Fitting an antibody to a Roseiflexus bL12 domain protein

The surface this antibody covers is mostly helical, with leucines and isoleucines set among lysines, an arginine and a glutamate. It belongs to the large ribosomal subunit protein bL12 C-terminal domain-containing protein from Roseiflexus.

The target sequence: MDSLERERLSTLMKQVHLLERKVDFLLQHLHLEYQEEEPGLMVRPQIEALLKQGKQIEAIKLYRLETGLGLKEAKDAIEKIDKELKGKR

The starting antibody Fv: VH: QVQLVESGPALVKPTQTLTLTCSFSGFSLSDSLIDVSWIRQPPGKALEWLALITGIDLKAYSSSLKTRLTISKDTSKSQVVLTMTNMDPVDTATYYCARTIFDDKDPYYYIDLWGRGTLVTVSS VL: QPVLTQPPSASGTPGQRVTISCSGSSSNIGDYPVSWYQQVPGTAPKLLIYGNNKRPSGVPDRFSGSKSATSASLAISGLQSEDEADYYCAAPDDSSADPIVFGGGTKLTVL

The predicted pose of the binder on its target:
């Protein structure tokens, strides 16, 4: 990574930290607590239904389309969910 | 015999909606590893992926064109249909339908079979 | 700027080895296998390489692919006049969420 790329990354990190501080200030001012939502929450029932049918490939595709995450990340997430479901059975 | 054949109008006027049909044979969308895509190529320019559809009606659209595209299928006829709204002369291209393979082990997509393409000209 | 960058042209003489590069980023080639397509003028593209380095049935072994970090390369050994064509690389791209993005293409001329 060259010195220009390193400077751009540092600038972006500072901007993210500033945004986080602004959000924290607003949440505190409004007396709100943010609860982090997991990616794919809205499609979790559909994902589980596909996995129970043995349709892991379709679950990966659905998860990626709904979350906007990368294919590799979607595959990892589906494998984790599938393992959790088979552990309960 | 495995093939895909594109059909639709050769000429479209600006602002009109383009509808293209892909008729395929020799394979099924019931195979979860197989999808159908549309790709276009303006004369003398690069290939551009447009959309894909799965056997269970999951759909993906090009991030740059998604507001103008609709993809659908008729499983009983082995057909996939692309609709593209508000056509403009810059949309003049050869449009291909293609069999797209999903490799779930190292997850990615690639195209293993292309139709012959159909030229669509957008002109007043 | 295309997401995947290829040289616009390449050339070689019969019998020589030529390489065509495809430069991407960590959001595409860095995480995903690359495929390559050959398009003879006036015809549809055809699959030449998938999985970085695998050839489908019917593609001669003088075509080979490789990938290192965020770049991929197509090599053609024993160059023949019928290899004169346009060549495209492709991969998924996480930044756009598009399942397939193509390079800008390379026109190979056999001198």
């Amino acid at each position: 990574m060259d010195s220009l790329e390193r400077e751009r990354l540092s600038t972006l990190m500072k901007q993210v930290h500033l945004l986080e501080r602004k959000v924290d200030f607003l949440l505190q001012h409004l007396h709100l607590e943010y609860q982090e939502e997991e990616p794919g929450l809205m499609v979790r029932p559909q994902i589980e239904a596909l996995l129970k049918q043995g349709k892991q490939i379709e679950a990966i595709k659905l998860y990626r389309l709904e979350t906007g995450l990368g294919l590799k990340e979607a595959k990892d997430a589906i494998e984790k969910i599938d393992k959790e479901l088979k552990g309960k059975r | 015999q495995v093939q895909l054949v594109e059909s639709g109008p050769a000429l479209v006027k600006p602002t009109q909606t383009l509808t293209l049909t892909c008729s395929f044979s020799g394979f099924s969308l019931s195979d979860s590893l197989i999808d159908v895509s549309w790709i276009r190529q303006p004369p003398g320019k690069a290939l551009e992926w447009l959309a894909l559809i799965t056997g269970i009606d999951l759909k993906a659209y090009s991030s740059s064109l998604k507001t103008r595209l609709t993809i659908s299928k008729d499983t009983s006829k082995s057909q996939v249909v692309l609709t593209m709204t508000n056509m403009d002369p810059v949309d003049t291209a050869t449009y291909y339908c293609a069999r797209t393979i999903f490799d779930d082990k190292d997850p990615y997509y690639y195209i293993d079979l292309w139709g012959r393409g159909t030229l669509v000209t957008v002109s007043s | 700027q295309p997401v995947l960058t290829q040289p616009p042209s390449a050339s070689g003489t019969p019998g020589q080895r030529v390489t065509i590069s495809c430069s991407g980023s960590s959001s595409n080639i860095g995480d995903y296998p690359v495929s390559w397509y050959q398009q003879v003028p006036g015809t549809a593209p055809k699959l030449l390489i998938y999985g970085n380095n695998k050839r489908p049935s019917g593609v001669p072994d003088r075509f080979s692919g490789s990938k290192s970090a965020t770049s991929a390369s197509l090599a053609i050994s024993g160059l023949q006049s019928e290899d004169e064509a346009d060549y495209y690389c492709a991969a998924p791209d996480d930044s756009s969420a598009d399942p397939i993005v193509f390079g800008g293409g390379t026109k190979l001329t056999v001198l």

Binder residues are marked VH or VL, and numbering runs sequentially along each chain instead of following an antibody scheme. At the start, VH F102 lies against target I57, K61 and L71, while VH D35 and VL D94 form salt bridges with target K61 and R64, respectively. Each round makes swaps in the working design, the best one so far. All structures and binding effects here are computed estimates that would need confirming by experiment.

1. Which way does predicted affinity move with L to Y at VH position 33 and P to W at VL position 99? Result: Upward. The VL proline only grazes target R64, whereas the tryptophan rests against K61, R64 and L65. VH Y33 meets target I57 as the leucine does, and several neighboring contacts rearrange. A broad ring covering more nonpolar surface is a plausible reason for the gain, though neither swap is tested alone. Both enter the working design.

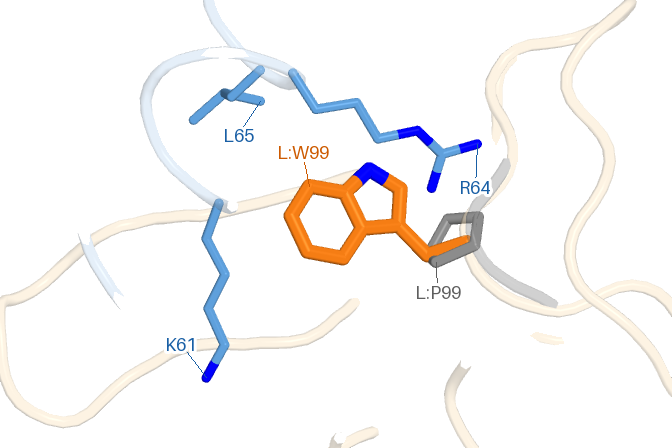
P to W at VL position 99, with the old side chain gray, the new one orange, and target K61, R64 and L65 blue. The close-ups each come from a single predicted structure, whose polar contacts are dashed; the text counts only contacts that most of the models share.

2. With A to L at VL position 97 and D to F at VL position 98, would predicted binding suffer? Result: No, it would hold about steady. VL L97 reaches target G68, but VL F98 only skims target R64, just like the aspartate. Extra hydrophobic bulk seems to find little to cover at this edge. Neither swap is kept.

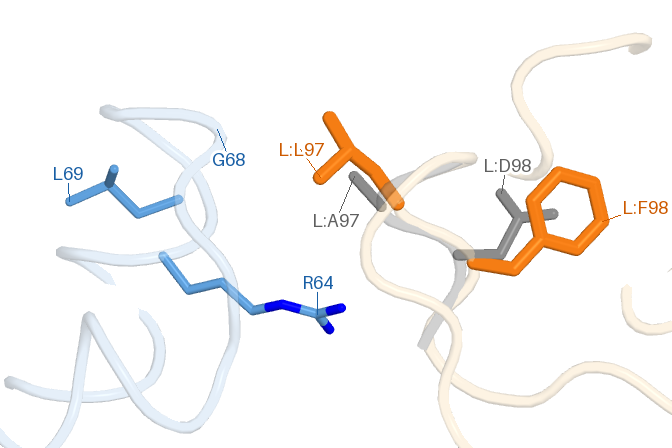
A to L at VL position 97 and D to F at VL position 98, near target R64, G68 and L69.

3. Does the design gain or lose predicted affinity with L to F at VH position 58, Y to A at VH position 108 and P to L at VL position 92? Result: It loses affinity. VH F58 adds contact with target L65, VL L92 settles against target R64 and L71, and VH position 108 stays peripheral. However, VL W99 loses target L65, and VH S32 loses its backbone hydrogen bond to target K61. The larger side chains may unsettle their neighbors. All three swaps are dropped.

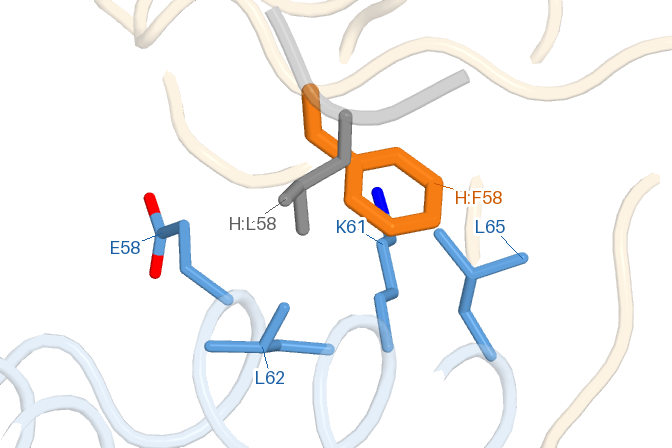
L to F at VH position 58, with target E58, K61, L62 and L65.

4. Where does predicted affinity go with T to I at VH position 54? Result: It stays about level. Isoleucine leans on target K61, which threonine hardly reaches, but VH Y109 loses its own contact with that lysine. One contact apparently replaces another, and the working design keeps threonine.

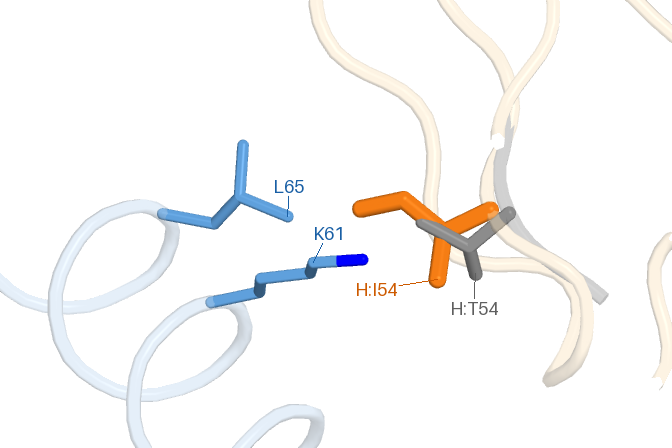
T to I at VH position 54, beside target K61 and L65.

5. Would modelled binding suffer with Y to F at VH position 33, D to E at VH position 35 and Y to R at VL position 32? Result: Yes, severely. No reliable bound structure emerges, so only the old contacts offer clues. VH Y33 touches target I57, VH D35 pairs with target K61, and VL Y32 covers target L71 and K72 while hydrogen bonding to their backbone. A longer acid might misplace the salt bridge, and arginine might be repelled by the lysines. The swaps are discarded.

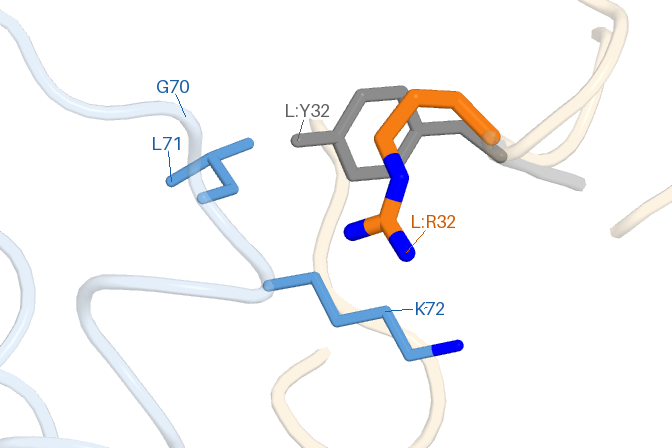
Y to R at VL position 32, with target G70, L71 and K72.

6. Is predicted affinity gained or lost with Y to F at VH position 33 and L to F at VH position 58? Result: Much is lost. VH F33 still meets target I57. VH F58 keeps target L62 but trades K61 for L50, E58 and L65, while VH S32 loses its hydrogen bond to target E58. The ring may fit poorly beside that acid, though the contacts do not clearly explain so large a drop. The working design stands.

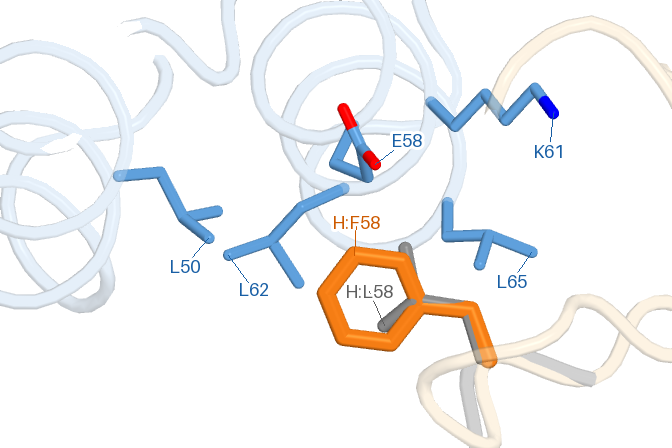
L to F at VH position 58, among target L50, E58, K61, L62 and L65.

7. Which way does computed affinity move with Y to F at VH position 33, L to I at VH position 58 and F to K at VH position 102? Result: Sharply downward. The variant cannot be placed on the target with confidence. VH F102 normally spans target I57, K61 and L71, so lysine would bring positive charge onto a greasy patch beside another lysine. That is a plausible cause, but the other swaps may contribute. None is kept.

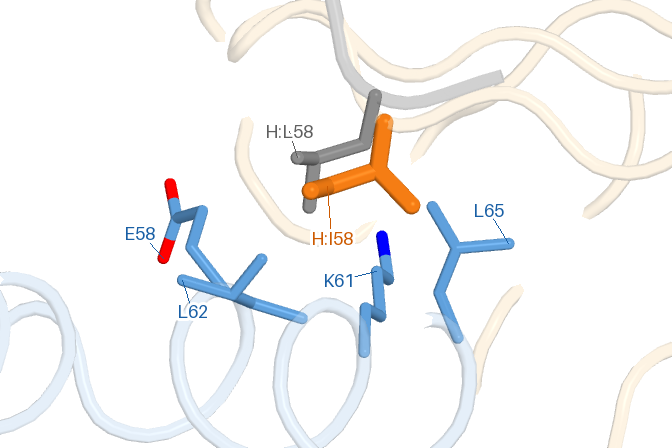
L to I at VH position 58, laid onto the earlier design's pose beside target E58, K61, L62 and L65.

8. If S were changed to W at VH position 32, would predicted binding suffer? Result: Yes, badly. Serine touches target I57, hydrogen bonds to E58 and makes a backbone hydrogen bond with K61. Tryptophan retains only the I57 contact, which suggests it is too bulky to let this loop sit close to the helix. Serine stays.

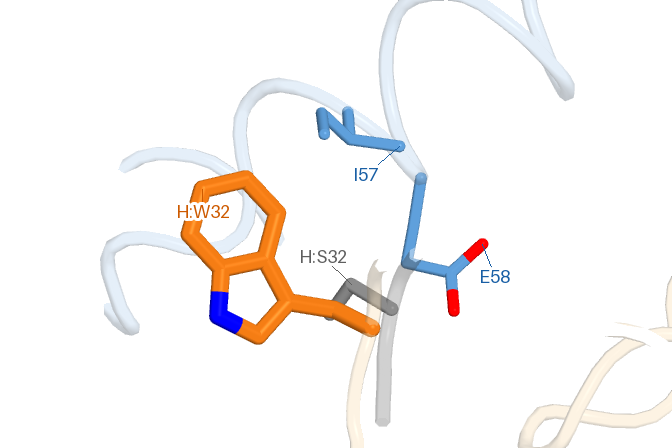
S to W at VH position 32, next to target I57 and E58.

9. Does F to D at VH position 102 raise or lower predicted affinity? Result: It lowers it. Aspartate keeps target I57 and forms a salt bridge with K61, but gives up L71. VH S32 and VH D104 also lose contact with target I57. The new charge pair apparently cannot repay the loss of the ring's nonpolar coverage, so phenylalanine remains.

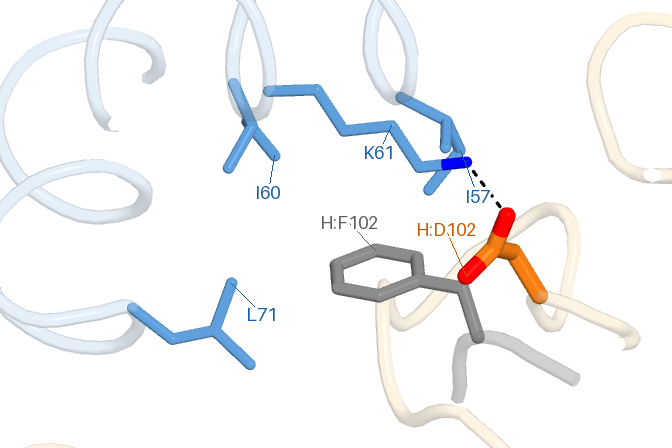
F to D at VH position 102, with target I57, I60, K61 and L71.

10. In which direction does P to T at VL position 92 take predicted affinity? Result: Upward. Threonine sits against target L71, which proline only brushes, although VL W99 loses contact with target K61. A closer fit or a more relaxed loop may account for the gain. Reaching L71 is no guarantee, since leucine also does so in round 3. VL T92 joins the working design.

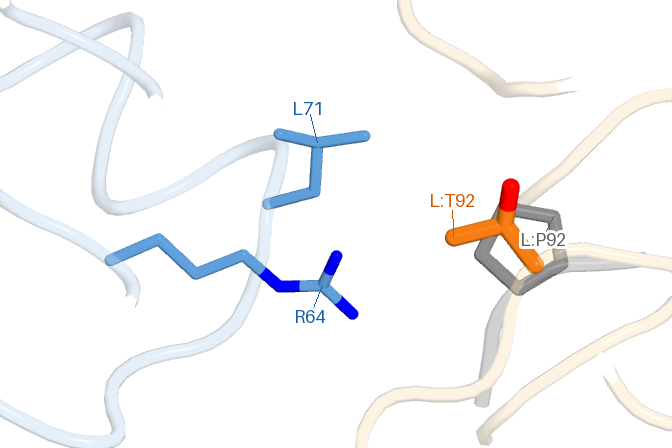
P to T at VL position 92, near target R64 and L71.

11. Would computed binding suffer with I to V at VH position 56 and D to E at VL position 94? Result: Yes, it would. VH V56 preserves the contact with target E58. VL E94, however, loses the aspartate's salt bridge to target R64, its fit against G70 and its hydrogen bond to the L71 backbone. The charge is unchanged, so the extra length probably spoils the geometry. Both swaps are dropped.

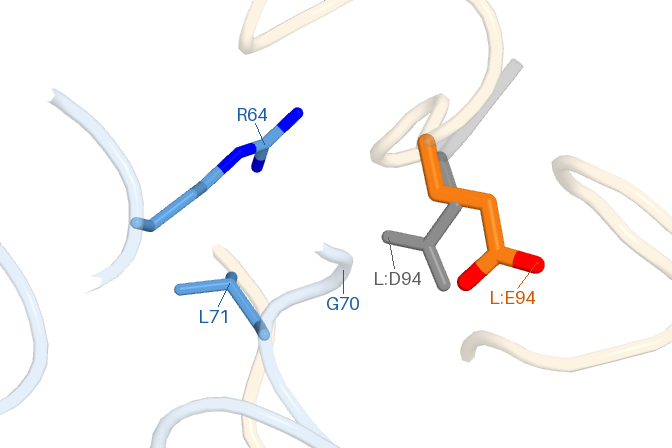
D to E at VL position 94, with target R64, G70 and L71.

12. Does predicted affinity rise or fall with Y to V at VH position 33, T to Y at VH position 54 and Y to I at VH position 108? Result: It falls steeply. VH V33 scarcely reaches target I57, and VH I108 remains on the fringe. VH Y54 presses on target E58 and K61 and hydrogen bonds to E58, while VH S32 loses its bond to that glutamate. Uncovering I57 or crowding the helix could be responsible. The working design is unchanged.

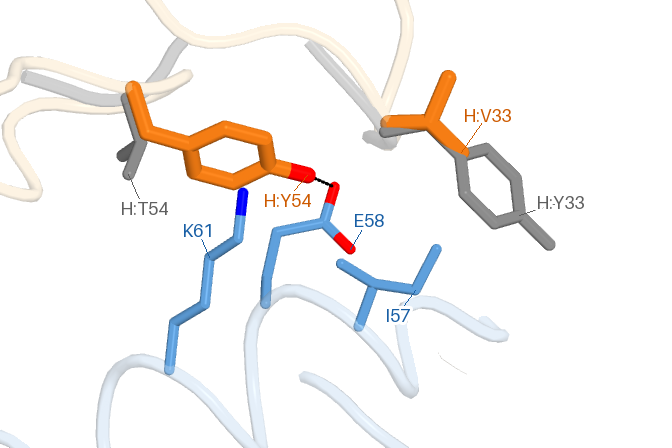
T to Y at VH position 54 and Y to V at VH position 33, with target I57, E58 and K61.

13. Where does modelled affinity go with S to A at VH position 32, Y to R at VH position 33 and Y to F at VH position 109? Result: Upward. VH A32 exchanges a hydrogen bond to target E58 for close packing and keeps the backbone bond with K61. VH R33 still covers target I57, presumably with its hydrocarbon stem. VH F109 holds target L71 and adds K61. Snugger nonpolar contact may explain the gain, but no single swap can take the credit. All three are carried forward.

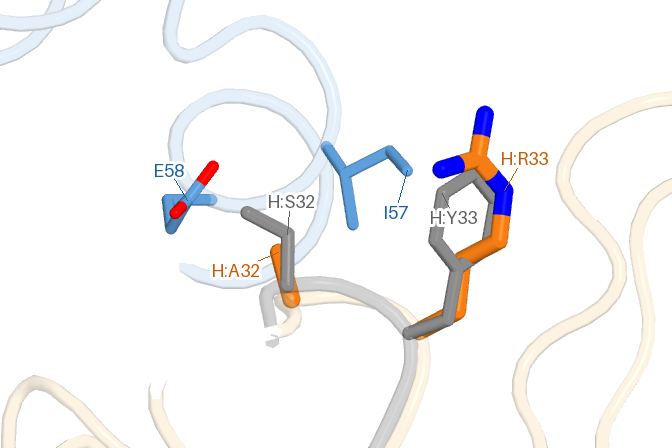
S to A at VH position 32 and Y to R at VH position 33, beside target I57 and E58.

14. If D became L at VL position 94, would predicted binding suffer? Result: Yes, greatly. Leucine still lies on target G70, but it can neither pair with R64 nor hydrogen bond to the L71 backbone. Nearby, VL Y32 loses its grip on target K72. This lone swap suggests that the spot depends on polar bonds that a hydrocarbon of similar shape cannot supply. Aspartate is retained.

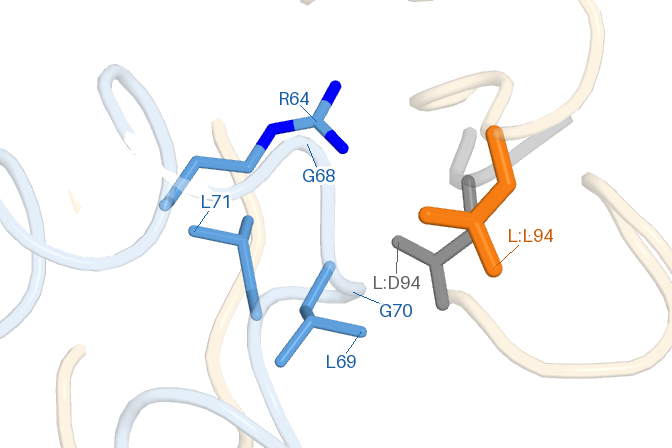
D to L at VL position 94, with target R64 and the stretch from G68 to L71.

15. Is computed affinity gained or lost with A to N at VH position 32, L to S at VH position 58 and P to D at VH position 107? Result: A great deal is lost. There is no dependable model of this complex. In the working design, VH A32 meets target I57 and E58, VH L58 meets K61 and L62, and VH P107 meets L71, K72 and K75. Making all three polar probably weakens packing across the site. None is adopted.

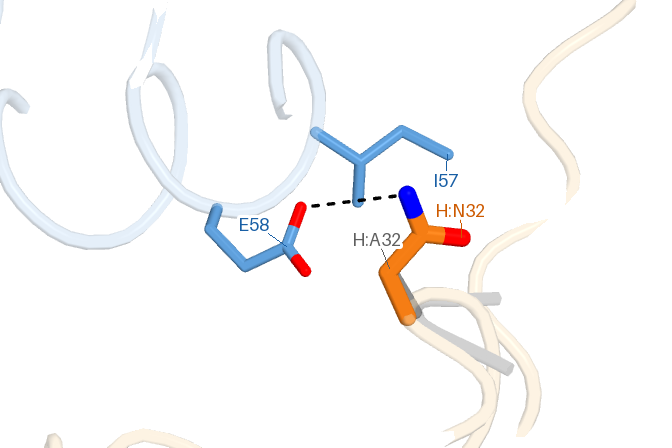
A to N at VH position 32, with target I57 and E58.

16. Which way does predicted affinity move with P to S at VH position 107 and F to L at VH position 109? Result: Downward. Both new residues touch target L71, but VH S107 gives up target K72 and K75, and VH L109 gives up K61. The two rings seem better at covering the hydrocarbon stems of these lysines, and proline may also steady the loop. Both rings stay.

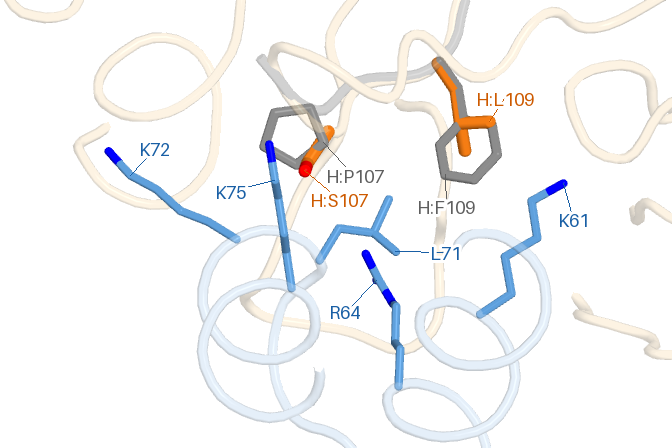
P to S at VH position 107 and F to L at VH position 109, with target K61, R64, L71, K72 and K75.

17. Would modelled binding suffer with F to Q at VH position 102 and T to V at VL position 92? Result: Yes, heavily. VH Q102 keeps target K61 but leaves I57 and L71. VL V92 still meets target L71, while VL D93 loses a backbone hydrogen bond to target R64. Losing the central ring is the likelier cause, in line with round 9, though valine may share the blame. Neither swap is kept.

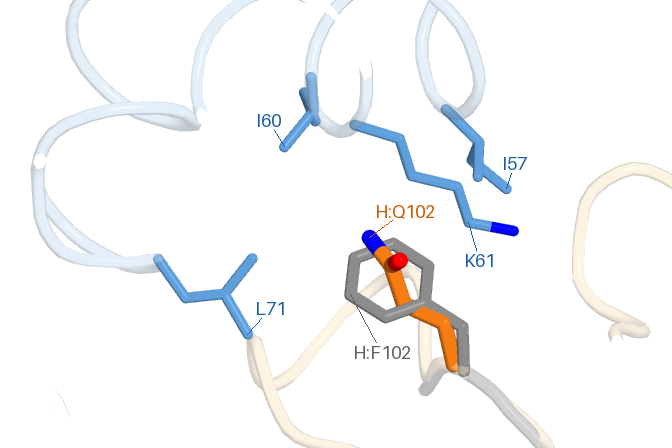
F to Q at VH position 102, with target I57, I60, K61 and L71.

The best design overall is the working design from round 13, carrying VH A32, R33 and F109 with VL T92 and W99. It is predicted to bind far better than the start, and its interface is modelled with confidence.

The final sequence: VH: QVQLVESGPALVKPTQTLTLTCSFSGFSLSDARIDVSWIRQPPGKALEWLALITGIDLKAYSSSLKTRLTISKDTSKSQVVLTMTNMDPVDTATYYCARTIFDDKDPYFYIDLWGRGTLVTVSS VL: QPVLTQPPSASGTPGQRVTISCSGSSSNIGDYPVSWYQQVPGTAPKLLIYGNNKRPSGVPDRFSGSKSATSASLAISGLQSEDEADYYCAATDDSSADWIVFGGGTKLTVL

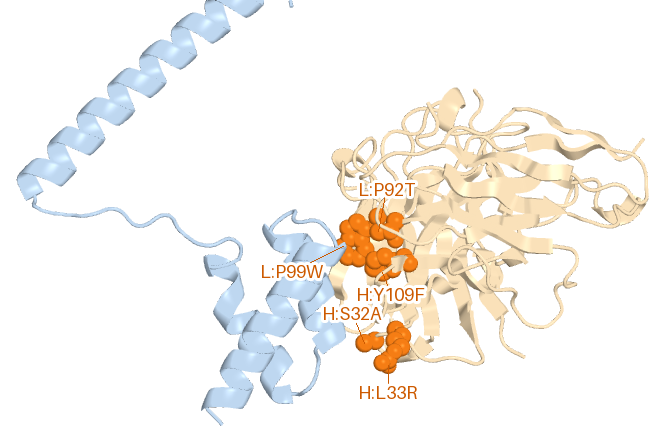
The whole final complex, with the target pale blue, the binder pale orange and the side chains that differ from the start as orange spheres.

For this target, the predictions favor a nonpolar center over I57, L71 and the stem of K61, supplied by the rings of VH F102, F109 and P107. Around it, VH L58 covers target L62, VL W99 reaches target R64 and L65, and VL T92 tucks against target L71. They also favor well-placed polar anchors: a short acid at VL position 94 for target R64 and the L71 backbone and, on less direct evidence, VH D35 for target K61 and VL Y32 for the backbone of target L71 and K72. VH position 32 does best small, while VH position 33 appears to accept different side chains long enough to reach target I57.

The predictions argue against bulk at VH position 32, polar replacements for VH F102, and a longer acid or a hydrophobic residue at VL position 94. Every replacement of VH L58 or P107 also fares worse, though always alongside other swaps. Added contacts tend to bring little predicted benefit when they displace those already holding the site.